# Fitting a minibinder to a Schistosoma UPF0506 protein

A tryptophan in a loop, with a phenylalanine beside it, is the most distinctive residue of this site on a UPF0506 domain-containing protein from Schistosoma. The rest of the site is mostly loops too, with a short stretch of strand.

The target, possibly one domain of the full protein: MINRSCFLILLTLTWYWKLDAFTGRCKPEGENCTKTIFSPCCANSTCQLHGLFKGVCVKCLPEKHLCLSSSECCTKLCSWFRCIMTN

The starting design, a 91-residue minibinder: PDMLEYLEEMAEQAREEPEEAASYMRMFMPQMIEEKKRFEERMRRRRSREERERMERMFRRIVRIFERIARRAGSGPMRAEVAAFRAFILA

The two are predicted to dock like this:
Amino acid sequence: MINRSCFLILLTLTWYWKLDAFTGRCKPEGENCTKTIFSPCCANSTCQLHGLFKGVCVKCLPEKHLCLSSSECCTKLCSWFRCIMTN
Amino acid sequence: PDMLEYLEEMAEQAREEPEEAASYMRMFMPQMIEEKKRFEERMRRRRSREERERMERMFRRIVRIFERIARRAGSGPMRAEVAAFRAFILA
């Protein structure tokens, strides 16, 4: 039987492995995504949401689309969760 | 869709999809913190009583939505996370 401490260590390592696997299993442009660590887009793309827990990976988010950071936007500006223009 | 509408829908589904709702809420929090910082900077440069009141109502509404998500998802650590968020946002 394995020790409780070994069991907890194995559970922790499994959790870290899942995080690495999720990060390593990115979705390419055009694939379905959820904008979470469970279904992320690859590094040069972002998840454009079109419904609850549903989206599609795009190169960047168009103006007025929901964003969580400025780097996601084609305009590189995210304000109040919308991609905006500087004008 | 509108961000508030999206968050409201997420809160309604939090019991059925607790891990997804929690993950989304955690992804929204950093940007909300940045919006609070930007708002306070704008108010320091150009005060507007009307804008402050409007934005404070918006901040309170979002906090209540996150509190509802944390309650429906049933996670003690998440409720503590939302409490810390509330303290920062409504300070």

All structures and binding outcomes here are computed, not measured. Each trial makes replacements in the baseline, the best design so far, and is compared with it.

## Helices 1 and 2 against the target

Trial 1 makes Y6F+S23Q, and the result is a better predicted binder. The starting design cannot be placed on the target with confidence, but this one can. Binder Phe6, in helix 1, rests against target Leu49, Leu52 and Leu66, while binder Gln23, in helix 2, meets target Thr36 and Ile37. A ring without a hydroxyl plausibly suits the leucines, and glutamine reaches farther than serine, though their effects cannot be separated. Both enter the baseline.

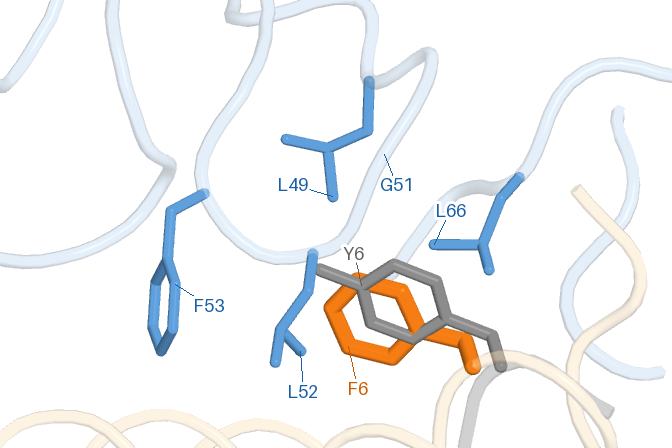
Y6F beside target Leu49, Gly51, Leu52, Phe53 and Leu66, with the old side chain gray, the new one orange and target residues blue. Each close-up shows one of several predicted models, with close polar atoms joined by dashes; only those that persist from model to model count as bonds in the text.

In trial 2, F6L+R38H ranks about the same, so the baseline stands. Binder Leu6 keeps target Leu52 and Leu66 but loses Leu49, which the binder's Pro1 picks up. In helix 2, His38 gives up the arginine's glancing contact with target Cys78 and Ser79. A smaller nonpolar side chain seems tolerable at position 6.

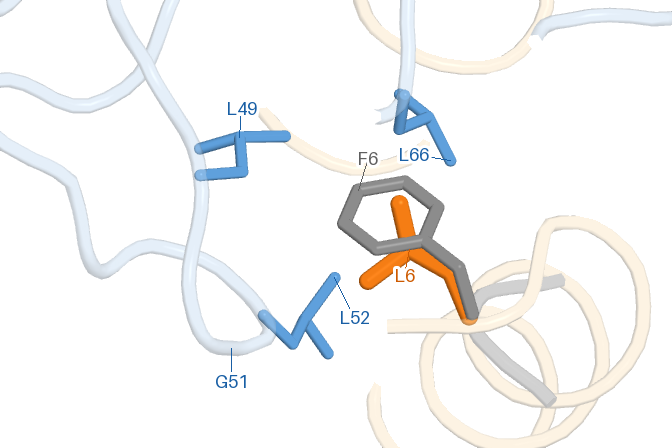
F6L with target Leu49, Gly51, Leu52 and Leu66.

## The binder's N-terminus and the tryptophan loop

D2H+F59Y, trial 3, ranks lower and is dropped. Binder Asp2 forms a salt bridge with target Arg82, which histidine only grazes. In helix 3, Phe59 lies against target Trp80, whereas tyrosine finds no stable contact. Losing either the charge pair or the aromatic packing could explain the decline.

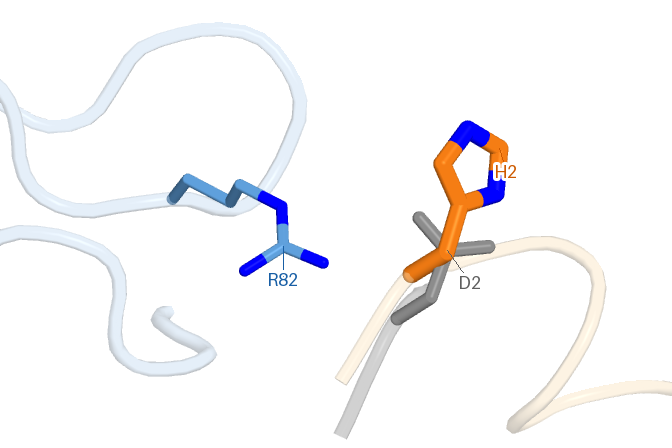
D2H beside target Arg82.

With P1S+E17K in trial 4, the ranking hardly moves, and neither is kept. Binder Ser1 loses the proline's contact with target His50 and just brushes Arg82. In the loop after helix 1, Lys17 leans on target Phe53 as the glutamate does, suggesting that charge matters little to this contact.

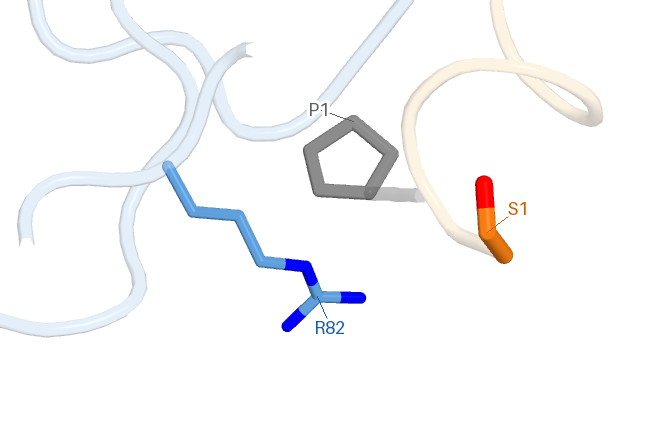
P1S near target Arg82, with the old binder laid onto the new pose.

Trial 5, M27P+E35V, is strongly disfavored by the calculation and is discarded. No reliable pose remains. In the baseline's helix 2, Met27 lies on target Lys35 and Leu68, and Glu35 presses against target Trp80, hydrogen bonding to both its backbone and its side chain. Valine's side chain cannot make those bonds, and proline tends to disrupt a helix, so either could be responsible.

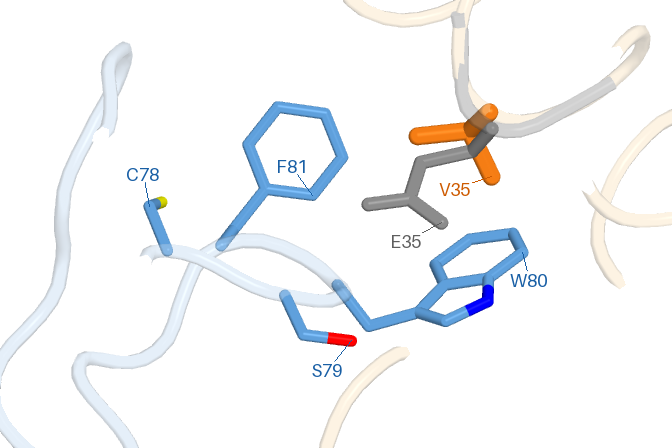
E35V with target Cys78, Ser79, Trp80 and Phe81, the variant laid onto the earlier design's pose.

Trial 6 combines P1S+Q31R and comes out about level, leaving the baseline unchanged. In helix 2, Arg31 keeps the glutamine's contact with target Phe81, adds packing against Cys78, and hydrogen bonds to the backbone of target Leu68 and Cys78. Binder Ser1 again loses target His50. The contacts do not explain why the added bonds bring no net gain.

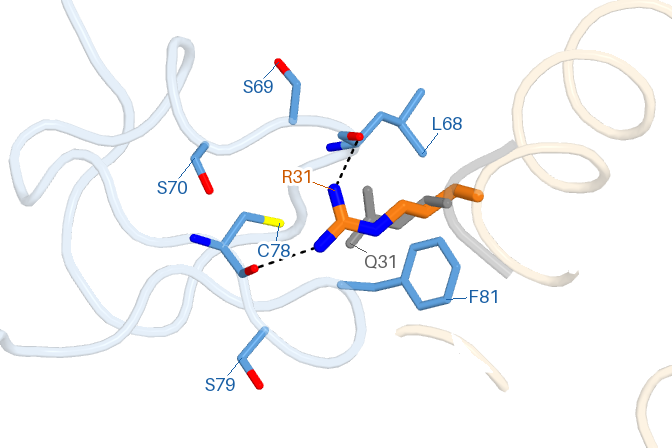
Q31R among target Leu68, Ser69, Ser70, Cys78, Ser79 and Phe81.

## Along helix 2

A21V+R38G, in trial 7, gives a far better predicted binder and becomes the baseline. Neither position does much directly: binder Val21 only skims target Phe53, and Gly38 loses the arginine's faint contact with target Cys78 and Ser79. Elsewhere, binder Glu20 gains a hydrogen bond and packing with target Thr36, and binder Tyr24 reaches target Leu52. The benefit may come from helix 2 seating differently, but it cannot be assigned to one replacement.

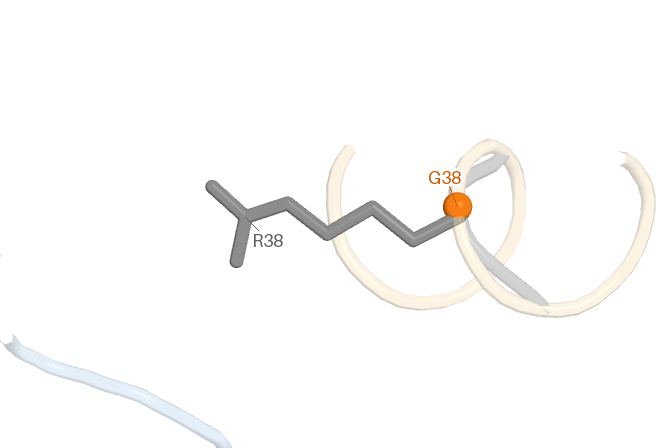
R38G, with the old binder laid onto the new pose and no target residue close enough to draw.

Trial 8 introduces P30F+E35I, which ranks far lower and is not kept. The binder can no longer be placed reliably. Its Pro30 has no lasting target contact to lose, whereas isoleucine removes the carboxylate that bonds to target Trp80. That casts suspicion on position 35 again, although a bulky ring in place of proline could also reshape helix 2.

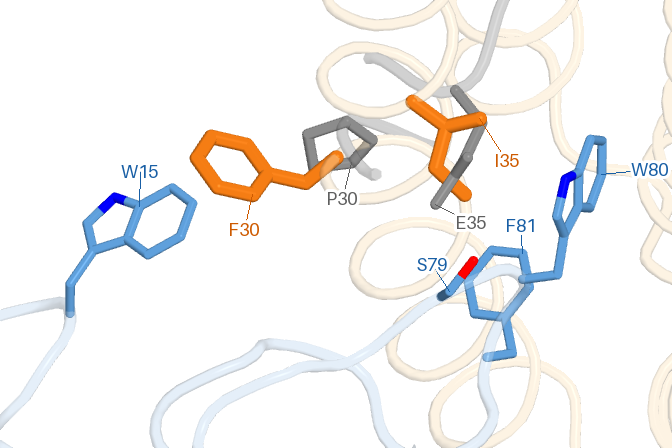
E35I and P30F with target Trp15, Ser79, Trp80 and Phe81.

For Q13R+Q31E, trial 9, the outcome is a poorer predicted binder, and the baseline holds. Arg13 in helix 1 keeps the glutamine's contacts with target Leu52 and Phe53, and binder Glu31 keeps target Phe81 while adding Leu68. The contacts show no obvious loss, but both replacements put charge against nonpolar side chains, which may be costly.

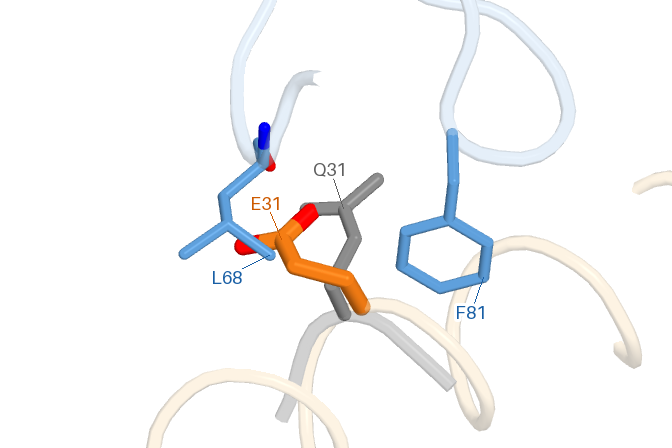
Q31E beside target Leu68 and Phe81.

In trial 10, E19Y+E20D is heavily disfavored and set aside, with no dependable pose. Early in the baseline's helix 2, Glu19 touches target Phe38, while Glu20 hydrogen bonds to target Thr34 and Thr36 and lies against Thr36, Phe38 and Phe53. Aspartate has the same charge but is a methylene shorter, so it may miss the threonines. The new tyrosine could contribute as well.

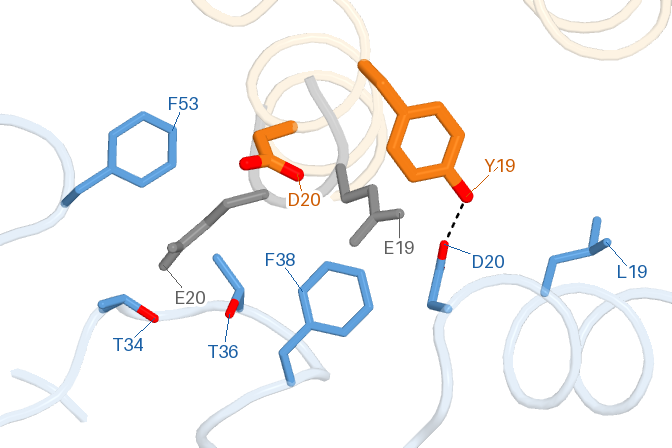
E20D and E19Y with target Leu19, Asp20, Thr34, Thr36, Phe38 and Phe53.

F28W+E35F makes trial 11 a much poorer predicted binder, and both are dropped. Binder Trp28 adds target Leu66 to the phenylalanine's contacts with Leu68 and Phe81. Binder Phe35 sits against target Trp80 and Phe81 but forfeits the glutamate's hydrogen bonds, and binder Glu20 loses its bond to target Thr36. Extra aromatic packing apparently does not compensate for these polar contacts.

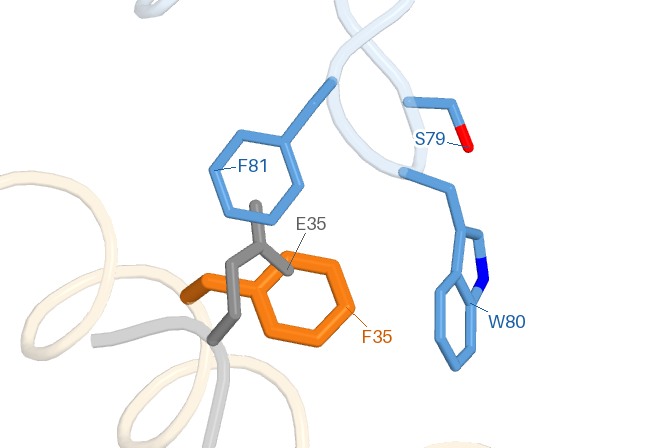
E35F beside target Ser79, Trp80 and Phe81.

Trial 12, Q23H+Q31F, ranks far below the baseline and goes no further. Binder His23 still meets target Thr36 and Ile37, and Phe31 retains target Phe81 and adds Leu68. The losses are elsewhere: binder Glu20 parts from target Thr36, and binder Gln13 from target Phe53. One of the new rings may shift the way the binder sits.

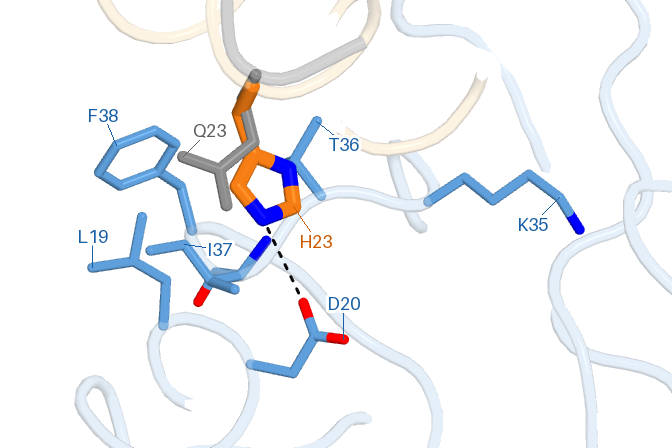
Q23H with target Leu19, Asp20, Lys35, Thr36, Ile37 and Phe38.

Trial 13 brings E17H+Q31R, which is favored by the calculation and carried forward. Binder His17 keeps the contact with target Phe53. Binder Arg31 stays on target Phe81 and also reaches Cys78, packing against it and hydrogen bonding to its backbone, a natural role for a long hydrogen bond donor. Yet Q31R brings no net gain in trial 6, so the improvement may depend on His17, on retaining Pro1, or on the changed baseline.

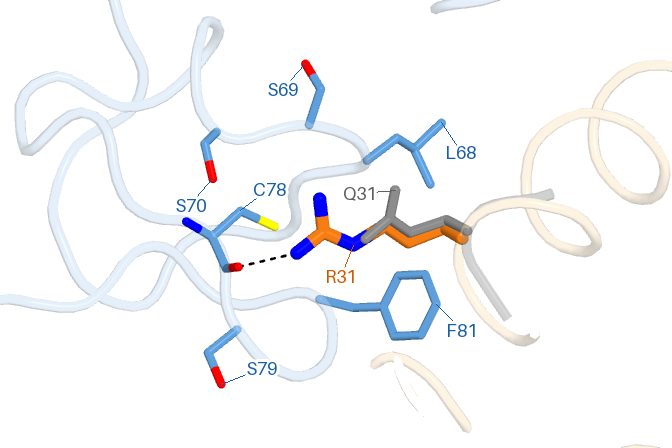
Q31R with target Leu68, Ser69, Ser70, Cys78, Ser79 and Phe81.

## The leucine patch and the threonine loop

With F6Y+Q13V, trial 14 ranks much lower, and the baseline stays. Binder Tyr6 keeps the phenylalanine's contacts with target Leu49, Gly51, Leu52 and Leu66, and even hydrogen bonds to the Gly51 backbone. Binder Val13 keeps target Phe53 but loses Leu52. Hydrogen bonds also vanish from binder Glu9 to the target's Leu52 backbone, and from binder Glu20 to both threonines. A hydroxyl among leucines, or a branched valine in helix 1, could be disturbing the wider fit.

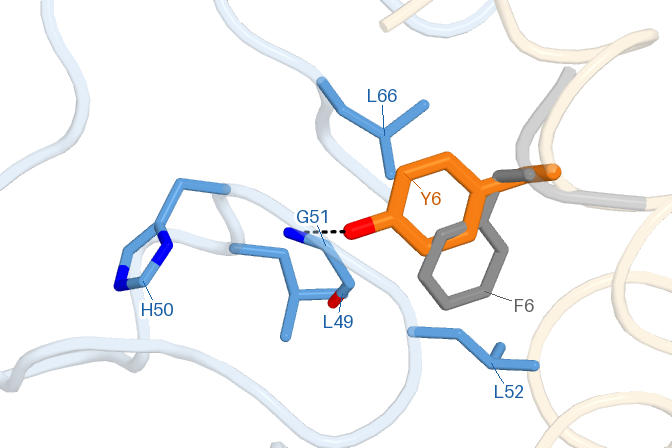
F6Y with target Leu49, His50, Gly51, Leu52 and Leu66.

E9A+E20D, trial 15, is a far poorer predicted binder and is discarded. In helix 1, Ala9 still touches target Leu52 but loses the hydrogen bond to its backbone. Binder Asp20 remains against target Phe38 and Phe53 but bonds to neither Thr34 nor Thr36, and binder Tyr24 trades the target's Lys35 backbone for those of Thr34 and Phe53. This supports the idea that aspartate is too short, though Ala9 may share the cost.

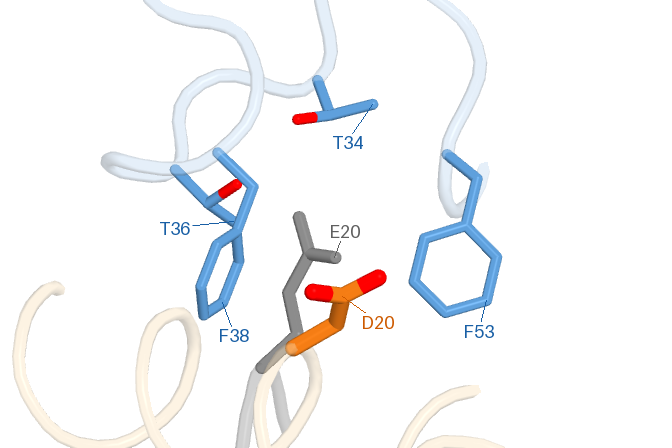
E20D with target Thr34, Thr36, Phe38 and Phe53.

In trial 16, D2G+Q23T is neither favored nor disfavored, and is not adopted. Binder Gly2 loses the salt bridge to target Arg82. Binder Thr23 keeps target Thr36 but gives up the glutamine's packing and backbone hydrogen bond with Ile37. These interactions appear dispensable here, which makes F59Y the likelier cause of the decline in trial 3.

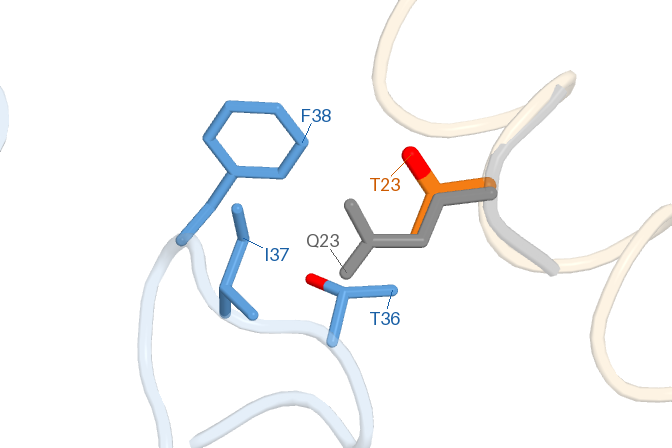
Q23T beside target Thr36, Ile37 and Phe38.

Trial 17 makes Q13V+E20Q, which ranks lower and is left behind. This time binder Val13 keeps both target Leu52 and Phe53. Binder Gln20 stays on target Phe38 and Phe53 but loses the threonine bonds despite matching glutamate's length, suggesting that the carboxylate matters as well as the reach. Binder Glu9 also leaves target Leu52 and the Asp2 salt bridge breaks, so the cause is not isolated.

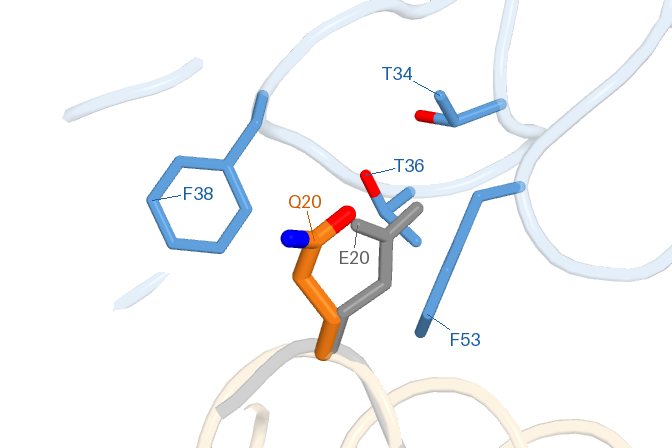
E20Q with target Thr34, Thr36, Phe38 and Phe53, the old binder laid onto the new pose.

Q23H+M32F, in trial 18, ranks about even with the baseline, which is retained. Binder His23 loses the bond to the target's Ile37 backbone but lies against Thr36, Ile37 and Phe38. Farther along helix 2, Phe32 adds target Trp80 to the methionine's contact with Phe81. Binder Arg31 lets go of target Cys78 at no net cost. Since histidine is tolerated here, Q31F becomes the stronger suspect in trial 12.

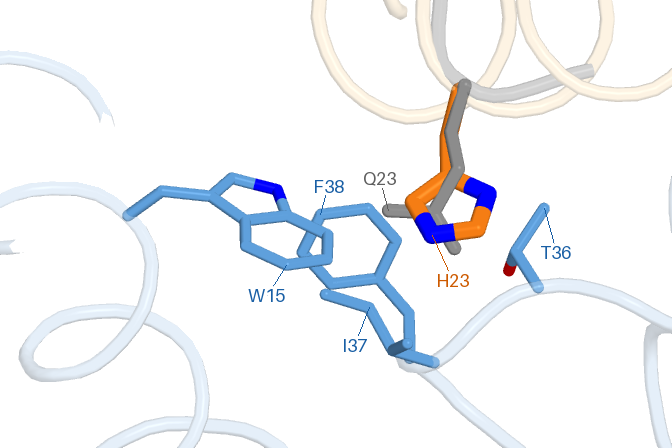
Q23H with target Trp15, Thr36, Ile37 and Phe38, the old binder laid onto the new pose.

## The whole interface

The best design is that of trial 13, carrying Y6F+E17H+A21V+S23Q+Q31R+R38G. It is a far better predicted binder than the start, and its interface is modelled with confidence.

Its sequence: PDMLEFLEEMAEQAREHPEEVAQYMRMFMPRMIEEKKGFEERMRRRRSREERERMERMFRRIVRIFERIARRAGSGPMRAEVAAFRAFILA

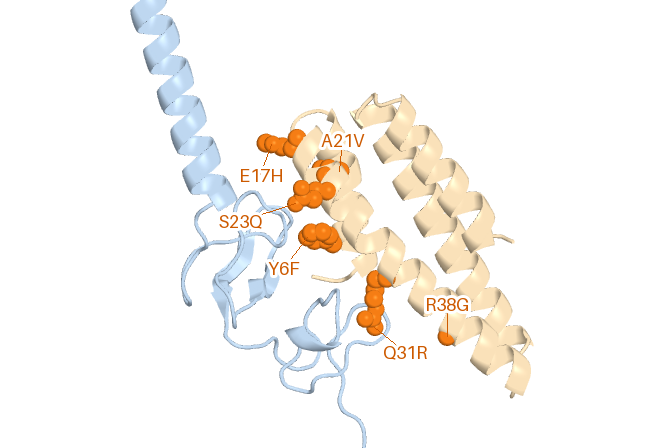
The final complex, with the target pale blue, the binder pale orange and side chains that differ from the start as orange spheres.

The predictions favor a binder with a glutamate toward each end of helix 2: Glu20 bonding to target Thr34 and Thr36, and Glu35 bonding to target Trp80. Every variant that replaces either ranks lower, although always alongside a second replacement. Around these, the favored design offers nonpolar surfaces: Phe6, for which leucine seems to serve, on the target's leucine patch; Met27, Phe28 and Met32 across target Leu68 and Phe81; and Met55, Met58 and Phe59 against target Trp80.

The preferred design also keeps binder Glu9 and Gln13 beside target Leu52, places Arg31 near target Cys78, and pairs Val21 with Gly38, which seem to act indirectly. Binder positions 1, 2, 17 and 23 appear more permissive.

The predictions argue against shortening or neutralizing binder Glu20 and against a nonpolar side chain at 35. Less certainly, they disfavor tyrosine at 6 or 59, proline at 27, and glutamate or phenylalanine at 31. Added packing is not expected to help when it costs the hydrogen bonds of Glu20 or Glu35.